# Mutating a minibinder against an XRE-family regulator

The target is an XRE-family transcriptional regulator from the TACK group.

Target sequence: MLRDLSSLGKERKLLGISQRELAKMAGVSQSLISKVENGQMVPNYDVALRIIRALELVREKKGLSRAREIMSSPVISVSPKDSLKKAISLMEEHGISQLPVISNGKVVGSLTEEAIINRMGSISMETLVEEVMGSPFPIFPPDTSVALIKEALLYYQAVLIQENGGIVGIVTKSDLVRNLERI

Starting binder: DEEIYELADAILQSPNPEEKARELFKATGKYSDETIEEIVSVLRQAKENGDETTKRFFYKLLQ

Folding the sequences together gives this model.
């Protein structure tokens, strides 16, 4: 099905590719892309299909490079009133080293193995999560690019993904490595 | 840290904080227009939710 090309330039720029890149993917000249974008040319059916298909391929690649495509779900979490015993059990059970802390549907903190280790000697298995927890992880929408998530993971052990007011996923460095072929 | 405070303050004191953020992220030369709109959208969500961690992360990117 043919798409309207009247906004080709806007759509191309939103996808973050140059006229040269689009032309290469579509198998046409850069001059042709420029003329179509400026309204100076109406491409024939075959050329229009090649341009549309190139745009679809770029969108598909970007969809595979979005948080929603690489995140872990469901999110394993604890409440501030949970014991460290419960938190440690969850970490062991699921093979994870970090947990978001959620109270009444809101993210209020984070608990990491590092935070627990740093407090060994002054805590017990009955210590409450709220006594050890740190600041919340950053929270991004599901359509956030993996490139931006990579930047955040330079500073944080995890990024949470929120959709419609609810936490729907978590992204860690392990999630990035697991998905290298798709990124 | 003082540079992060100055950048955050410049954004917050602007009559149009989102447009100021766009200007500052464009000035870094590091991000496409698409990525900048992504950053602005996430900052809007963070402001609405009182999400200081996410806001601080993005202000660090301006350094």

The structures and effects described here are predictions from a structural model, plausible but untested by experiment.

## The binder's aromatics and glutamates

What happens with F57Y, F58L and L61W? On binder helix 4, F57 lies against target F140, E151, A152, Y155 and Y156, F58 against target F140 and L148, and L61 grazes target E151.

Prediction: a loss, so the starting design remains the running best. Y57 hydrogen-bonds to the target's A152 backbone but leaves F140, L58 has no lasting contact, and W61 rests on target E151. These additions probably cannot replace the aromatic packing on target F140.

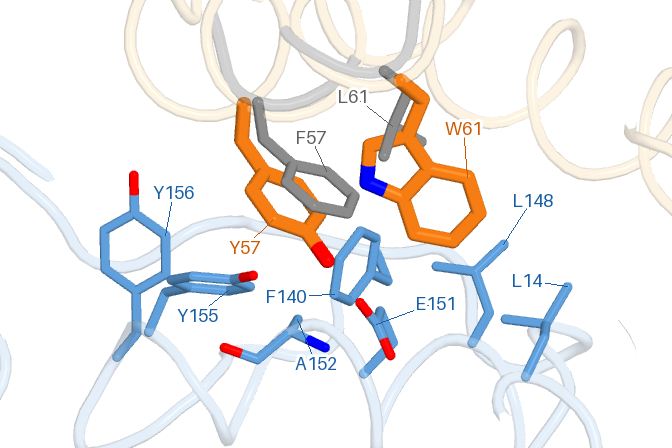
F57Y and L61W near target F140, E151, A152 and Y155, with the old binder overlaid on the new pose, old side chains gray, new ones orange and target residues blue. In every panel, a dashed line is a polar contact in that particular model; the text counts only contacts that most of the models share.

How about E34K with I39E, on helix 3? Binder E34 touches target L14 and forms salt bridges with target K62 and R66, while binder I39 contacts target L148.

Prediction: a large loss, with no reliable placement of the binder. Likely causes are a positive charge facing two others and a carboxylate where a leucine needs a nonpolar partner.

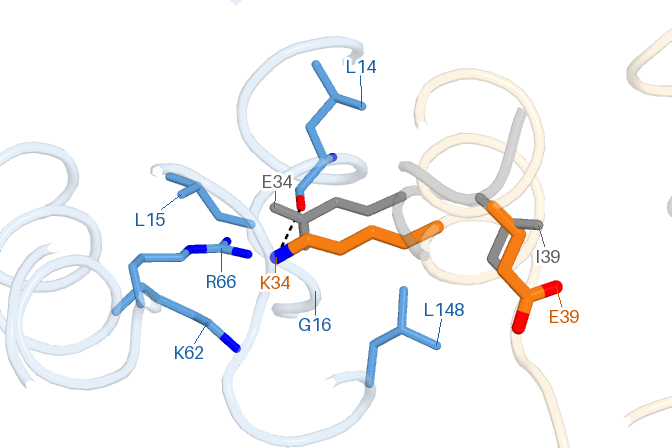
E34K and I39E near target L14, K62, R66 and L148.

What do E38Y and F58A do? Binder E38 pairs with target R66, hydrogen-bonds to the side chain and backbone of target S145, and lies along T144 and L148. Binder F58 covers target F140 and L148.

Prediction: the loss is large, and the model cannot settle on a complex. Tyrosine lacks glutamate's charge and alanine lacks phenylalanine's bulk, so a polar anchor and a hydrophobic one probably go together.

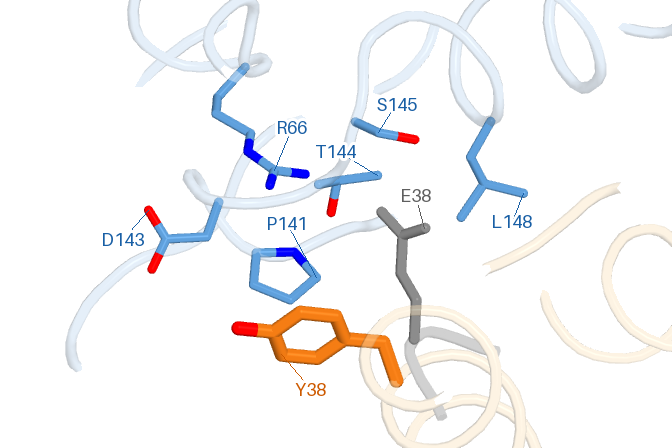
E38Y near target R66, T144, S145 and L148.

## The ends of helix 3 and the face of helix 4

What if E34V is paired with Q45F? Binder E34 has its salt bridges, while Q45, farther along helix 3, only brushes target I139, F140, P141 and Q162.

Prediction: essentially no change, and neither mutation is kept. V34 retains target L14 without the salt bridges, F45 presses on the residues glutamine brushed, and binder D51 gains a hydrogen bond to the target's I139 backbone. Better packing may offset the missing charge pairs.

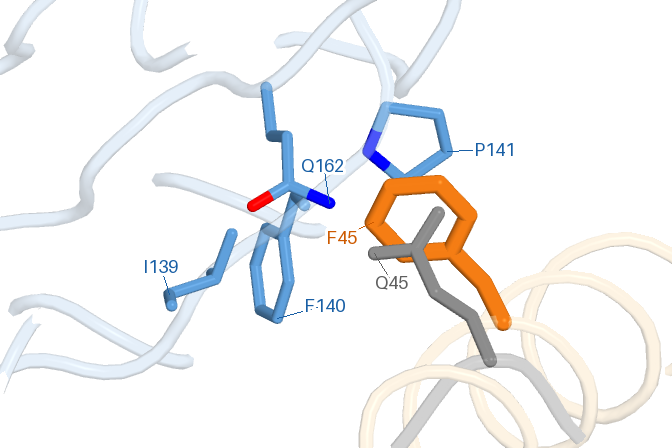
Q45F near target I139, F140, P141 and Q162.

Where do F58Y and L61F lead? Binder F58 sits on target F140 and L148, and binder L61 just reaches target E151.

Prediction: this mutant takes a loss. Y58 keeps both partners and F61 meets target Y155, but binder T54 and F57 come away from target F140, and binder T53 stops packing on target P136. The added bulk may disturb the seating of helix 4.

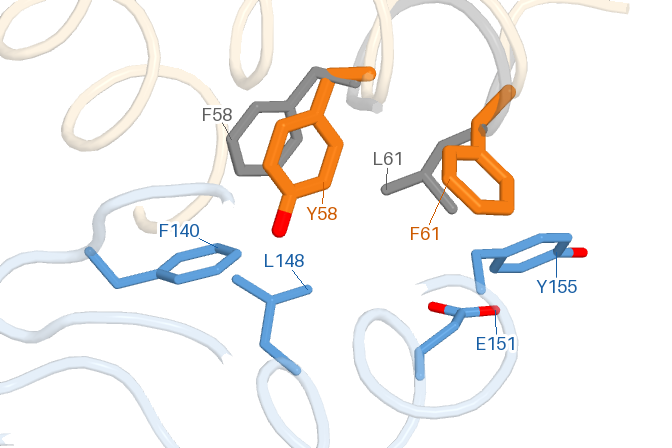
F58Y and L61F near target F140, L148, E151 and Y155.

What follows from Y31H, E38T and F57I? Binder Y31, in a loop, skims target E151, E38 holds target R66 and S145, and F57 spans the patch from target F140 to Y156.

Prediction: a large loss. The binder shifts, H31 makes no stable contact, and binder T53 releases target P136. T38 trades the polar bonds for packing on target F140 and L148, and I57 keeps only target Y155 and Y156. Both branched side chains seem too short for their predecessors' jobs.

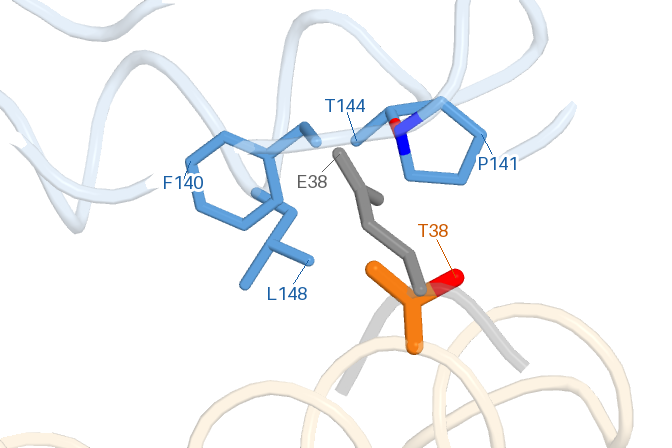
E38T near target F140, T144 and L148, with the old binder overlaid on the new pose.

How does the binder take D51T and F57R? Its D51, in the loop before helix 4, lightly touches target I139, and its F57 lies among target F140, A152, Y155 and Y156.

Prediction: the mutant suffers a large loss and has no dependable pose. Burying arginine's charge in that largely nonpolar patch is the likelier cause, though D51T may contribute.

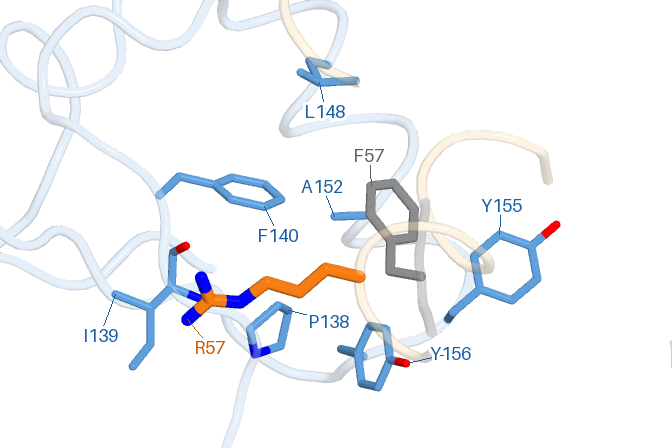
F57R near target F140, A152, Y155 and Y156, with the mutant overlaid on the earlier design's pose.

## Charges at the rim

What comes of E34G and L61E? Binder E34 meets target L14, K62 and R66, and binder L61 lies at the edge of target E151.

Prediction: they bring a loss. G34 has no lasting contact, and E61 puts a negative charge beside target E151. Repulsion, missing salt bridges and glycine's poor fit in helices could each play a part.

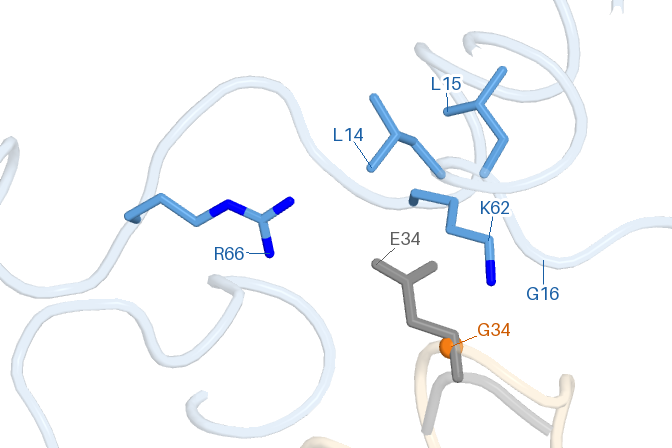
E34G near target L14, K62 and R66.

And E34R with Q45N? Binder E34 is salt-bridged to target K62 and R66, and binder Q45 hovers over target I139, F140, P141 and Q162.

Prediction: a loss for the pair. R34 finds no steady partner, and the shorter N45 only grazes target Q162. Arginine probably turns away from the target's positive charges, and nothing at binder position 45 compensates.

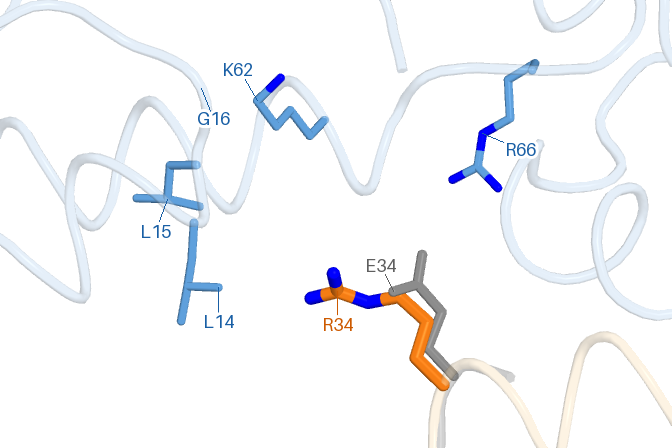
E34R near target L14, K62 and R66.

## The surface around target F140

What happens when I39L and F57M swap one nonpolar residue for another? Binder I39 rests on target L148, and binder F57 on target F140, E151, A152, Y155 and Y156.

Prediction: the result is a loss. L39 keeps its partner, while M57 adds target P138 but drops E151 and Y155. Although binder L61 picks up target Y155, binder T54 and F58 lose target F140. A flexible methionine seems to support this cluster less well than a flat ring.

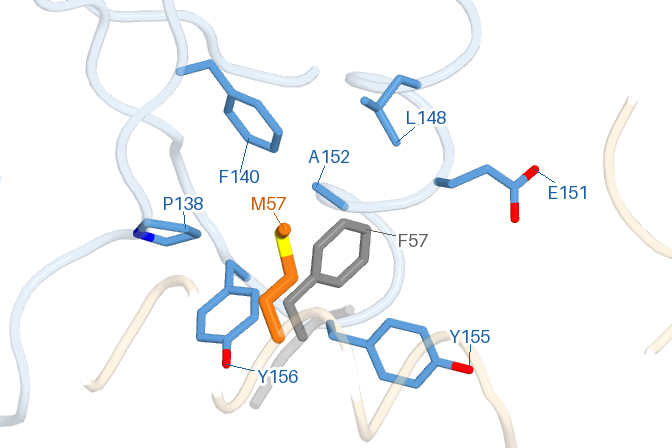
F57M near target P138, F140, A152, Y155 and Y156.

What about E38T, T53F and T54D? Binder E38 bonds to target R66 and S145. At the start of helix 4, T53 and T54 lie along the target's P136 to F140 loop, hydrogen-bonding to the backbone of P136 and I139 respectively.

Prediction: a loss. The binder moves, leaving T38 on target F140 and L148, D54 on target Y155, and F53 without a partner. Binder Q45 and N49 pick up the target loop, but V42 loses target P141, and F57 and F58 lose target F140. The original hydrogen bonds probably keep the helices in register.

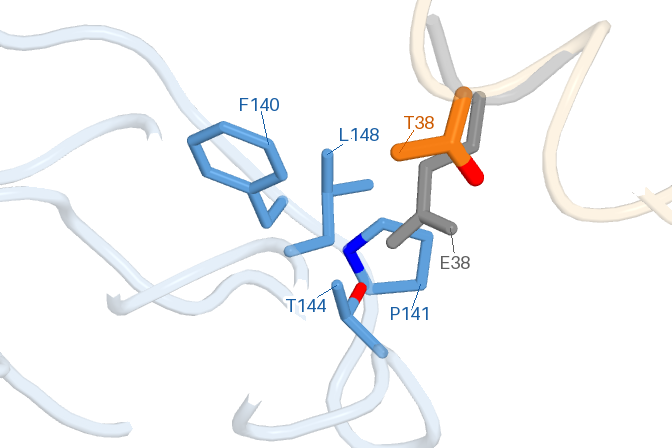
E38T near target F140, T144 and L148, with the old binder overlaid on the new pose.

How do Y5R and Q45L fare? Binder Y5, on helix 1, has no regular target contact, and binder Q45 is loosely set against target I139, F140, P141 and Q162.

Prediction: a gain, and both mutations enter the running best. L45 settles onto target P141 while R5 stays out of contact, and binder E38 stops packing on target L148. A nonpolar side chain against proline is the plausible benefit, although neither mutation is tested alone.

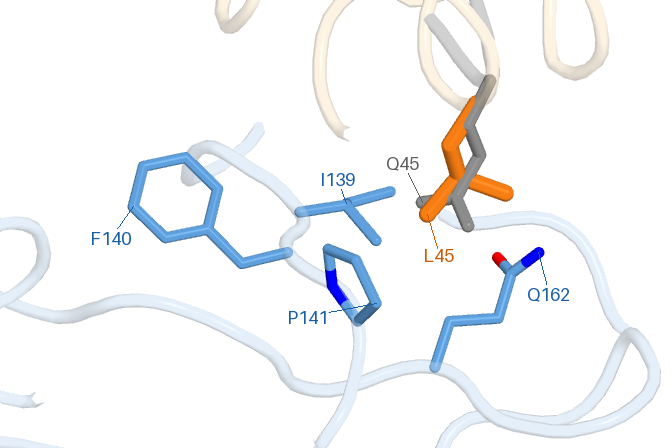
Q45L near target I139, F140, P141 and Q162.

What do A21L, V42S and A46Q make of this running best? Binder V42, in the middle of helix 3, covers target F140 and P141. Neither A21 on helix 2 nor A46 on helix 3 holds a target contact.

Prediction: this combination gives a large loss. S42 and L21 have no stable contact, and Q46 skims target I139. Binder L45, N49 and T54 let go of target P141, Q162 and F140 respectively. A small polar serine probably leaves a gap in the hydrophobic center, though L21 could also strain the fold.

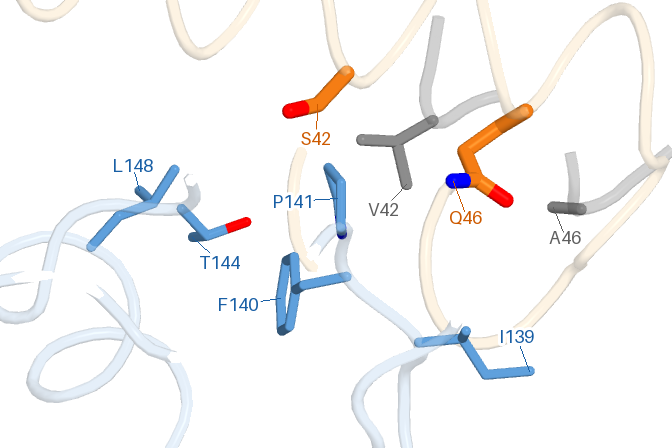
V42S and A46Q near target I139, F140 and P141.

## The margins of helices 3 and 4

What is the effect of E18K, A46Q and K60N? Binder E18, on helix 2, and A46 make no steady target contact, while K60 on helix 4 brushes target Y155.

Prediction: a loss against the running best. The pose changes, with Q46 on target P138, N60 on target Y155 and K18 free. Binder F57 gains a backbone hydrogen bond to target Y156, but binder T54 and N49 lose their bonds to target I139 and Q162. The longer Q46 may nudge the binder out of place.

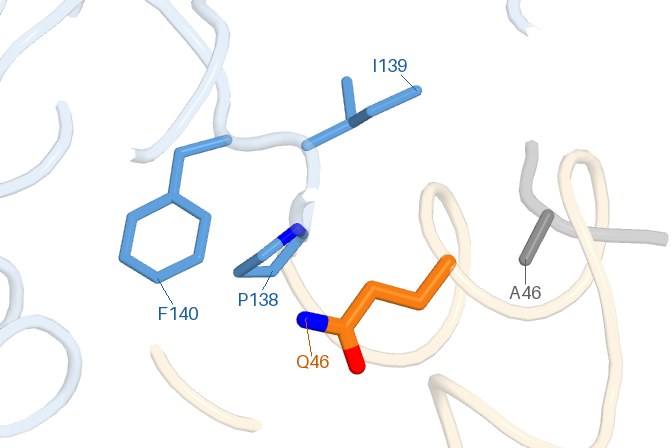
A46Q near target P138, I139 and F140.

What if E18K and K60N come with T35I instead? Binder T35, early in helix 3, lacks a lasting target contact, as does E18, and K60 just reaches target Y155.

Prediction: the mutant gains, and all three mutations are carried forward. I35 lightly touches target L64, S145, A147 and L148, while K18 and N60 stay clear. Binder T53 adds target F137, but binder I39, T54 and F58 each shed a packing partner, so the contacts explain little. Comparison with the previous mutant suggests that adding I35, omitting Q46, or both, makes the difference.

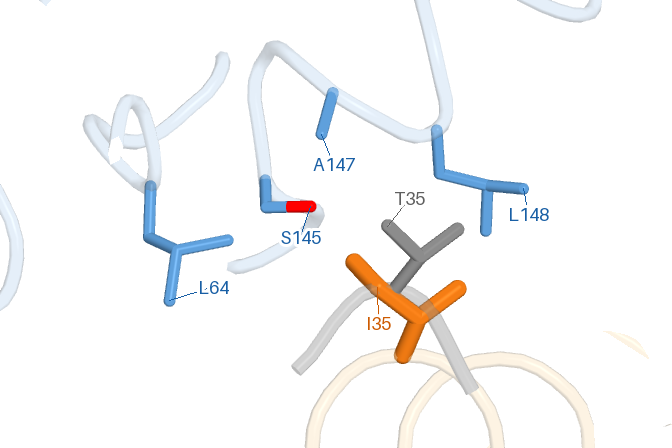
T35I near target L64, S145, A147 and L148, with the old binder overlaid on the new pose.

Where do L43V, A46Q and R56Q leave things? None of these binder residues, L43 and A46 on helix 3 or R56 on helix 4, touches the target consistently.

Prediction: about level, so the running best stands. In a shifted pose, Q46 hydrogen-bonds to the target's I139 backbone, Q56 grazes target Y156, and V43 has no partner. Binder D51 loses its own bond to that backbone and binder N49 its bond to target Q162, so new and lost contacts may cancel.

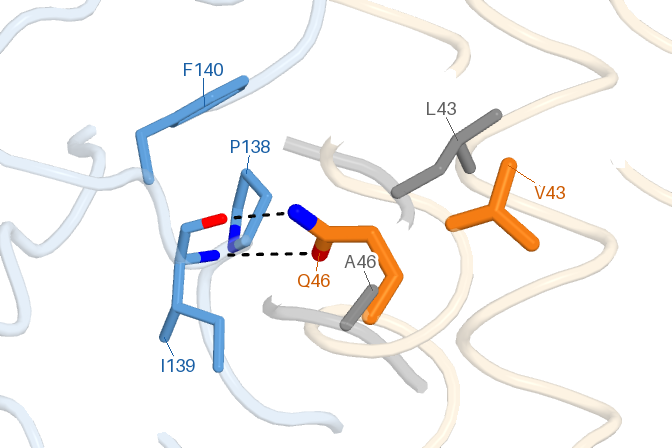
A46Q and L43V near target P138, I139 and F140.

## What this target wants

The overall best carries Y5R, E18K, T35I, Q45L and K60N. It is a predicted gain over the start, with a confidently modelled interface.

Final binder: DEEIRELADAILQSPNPKEKARELFKATGKYSDEIIEEIVSVLRLAKENGDETTKRFFYNLLQ

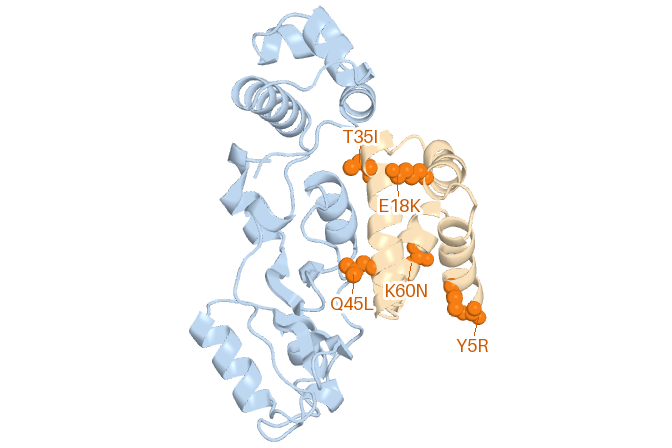
The whole final complex, with the target pale blue, the binder pale orange and side chains that differ from the start as orange spheres.

The predictions favor a hydrophobic center around target F140, P141 and L148, supplied by binder V42, L45, F57 and F58. Phenylalanine suits binder position 57, where it also reaches target A152, Y155 and Y156, and every mutant replacing F57 or F58 shows a predicted loss. Positions 42 and 45 appear to want nonpolar side chains, and isoleucine is accepted at 35.

Around that center, they favor well-placed polar groups. Binder E38 hydrogen-bonds to target S145, and binder D51, T53 and T54 bond to the target backbone at P136 and I139. Binder N49 and Y31 add bonds to target Q162 and E151. Glutamate suits binder position 34, finally paired with target R59, though valine is tolerated alongside F45.

The predictions argue against positive charge at binder positions 34 and 57, negative charge at 39, 54 and 61, serine at 42, and large aromatics at 38, 53 and 61. Because every mutation comes with others, these preferences remain inferences.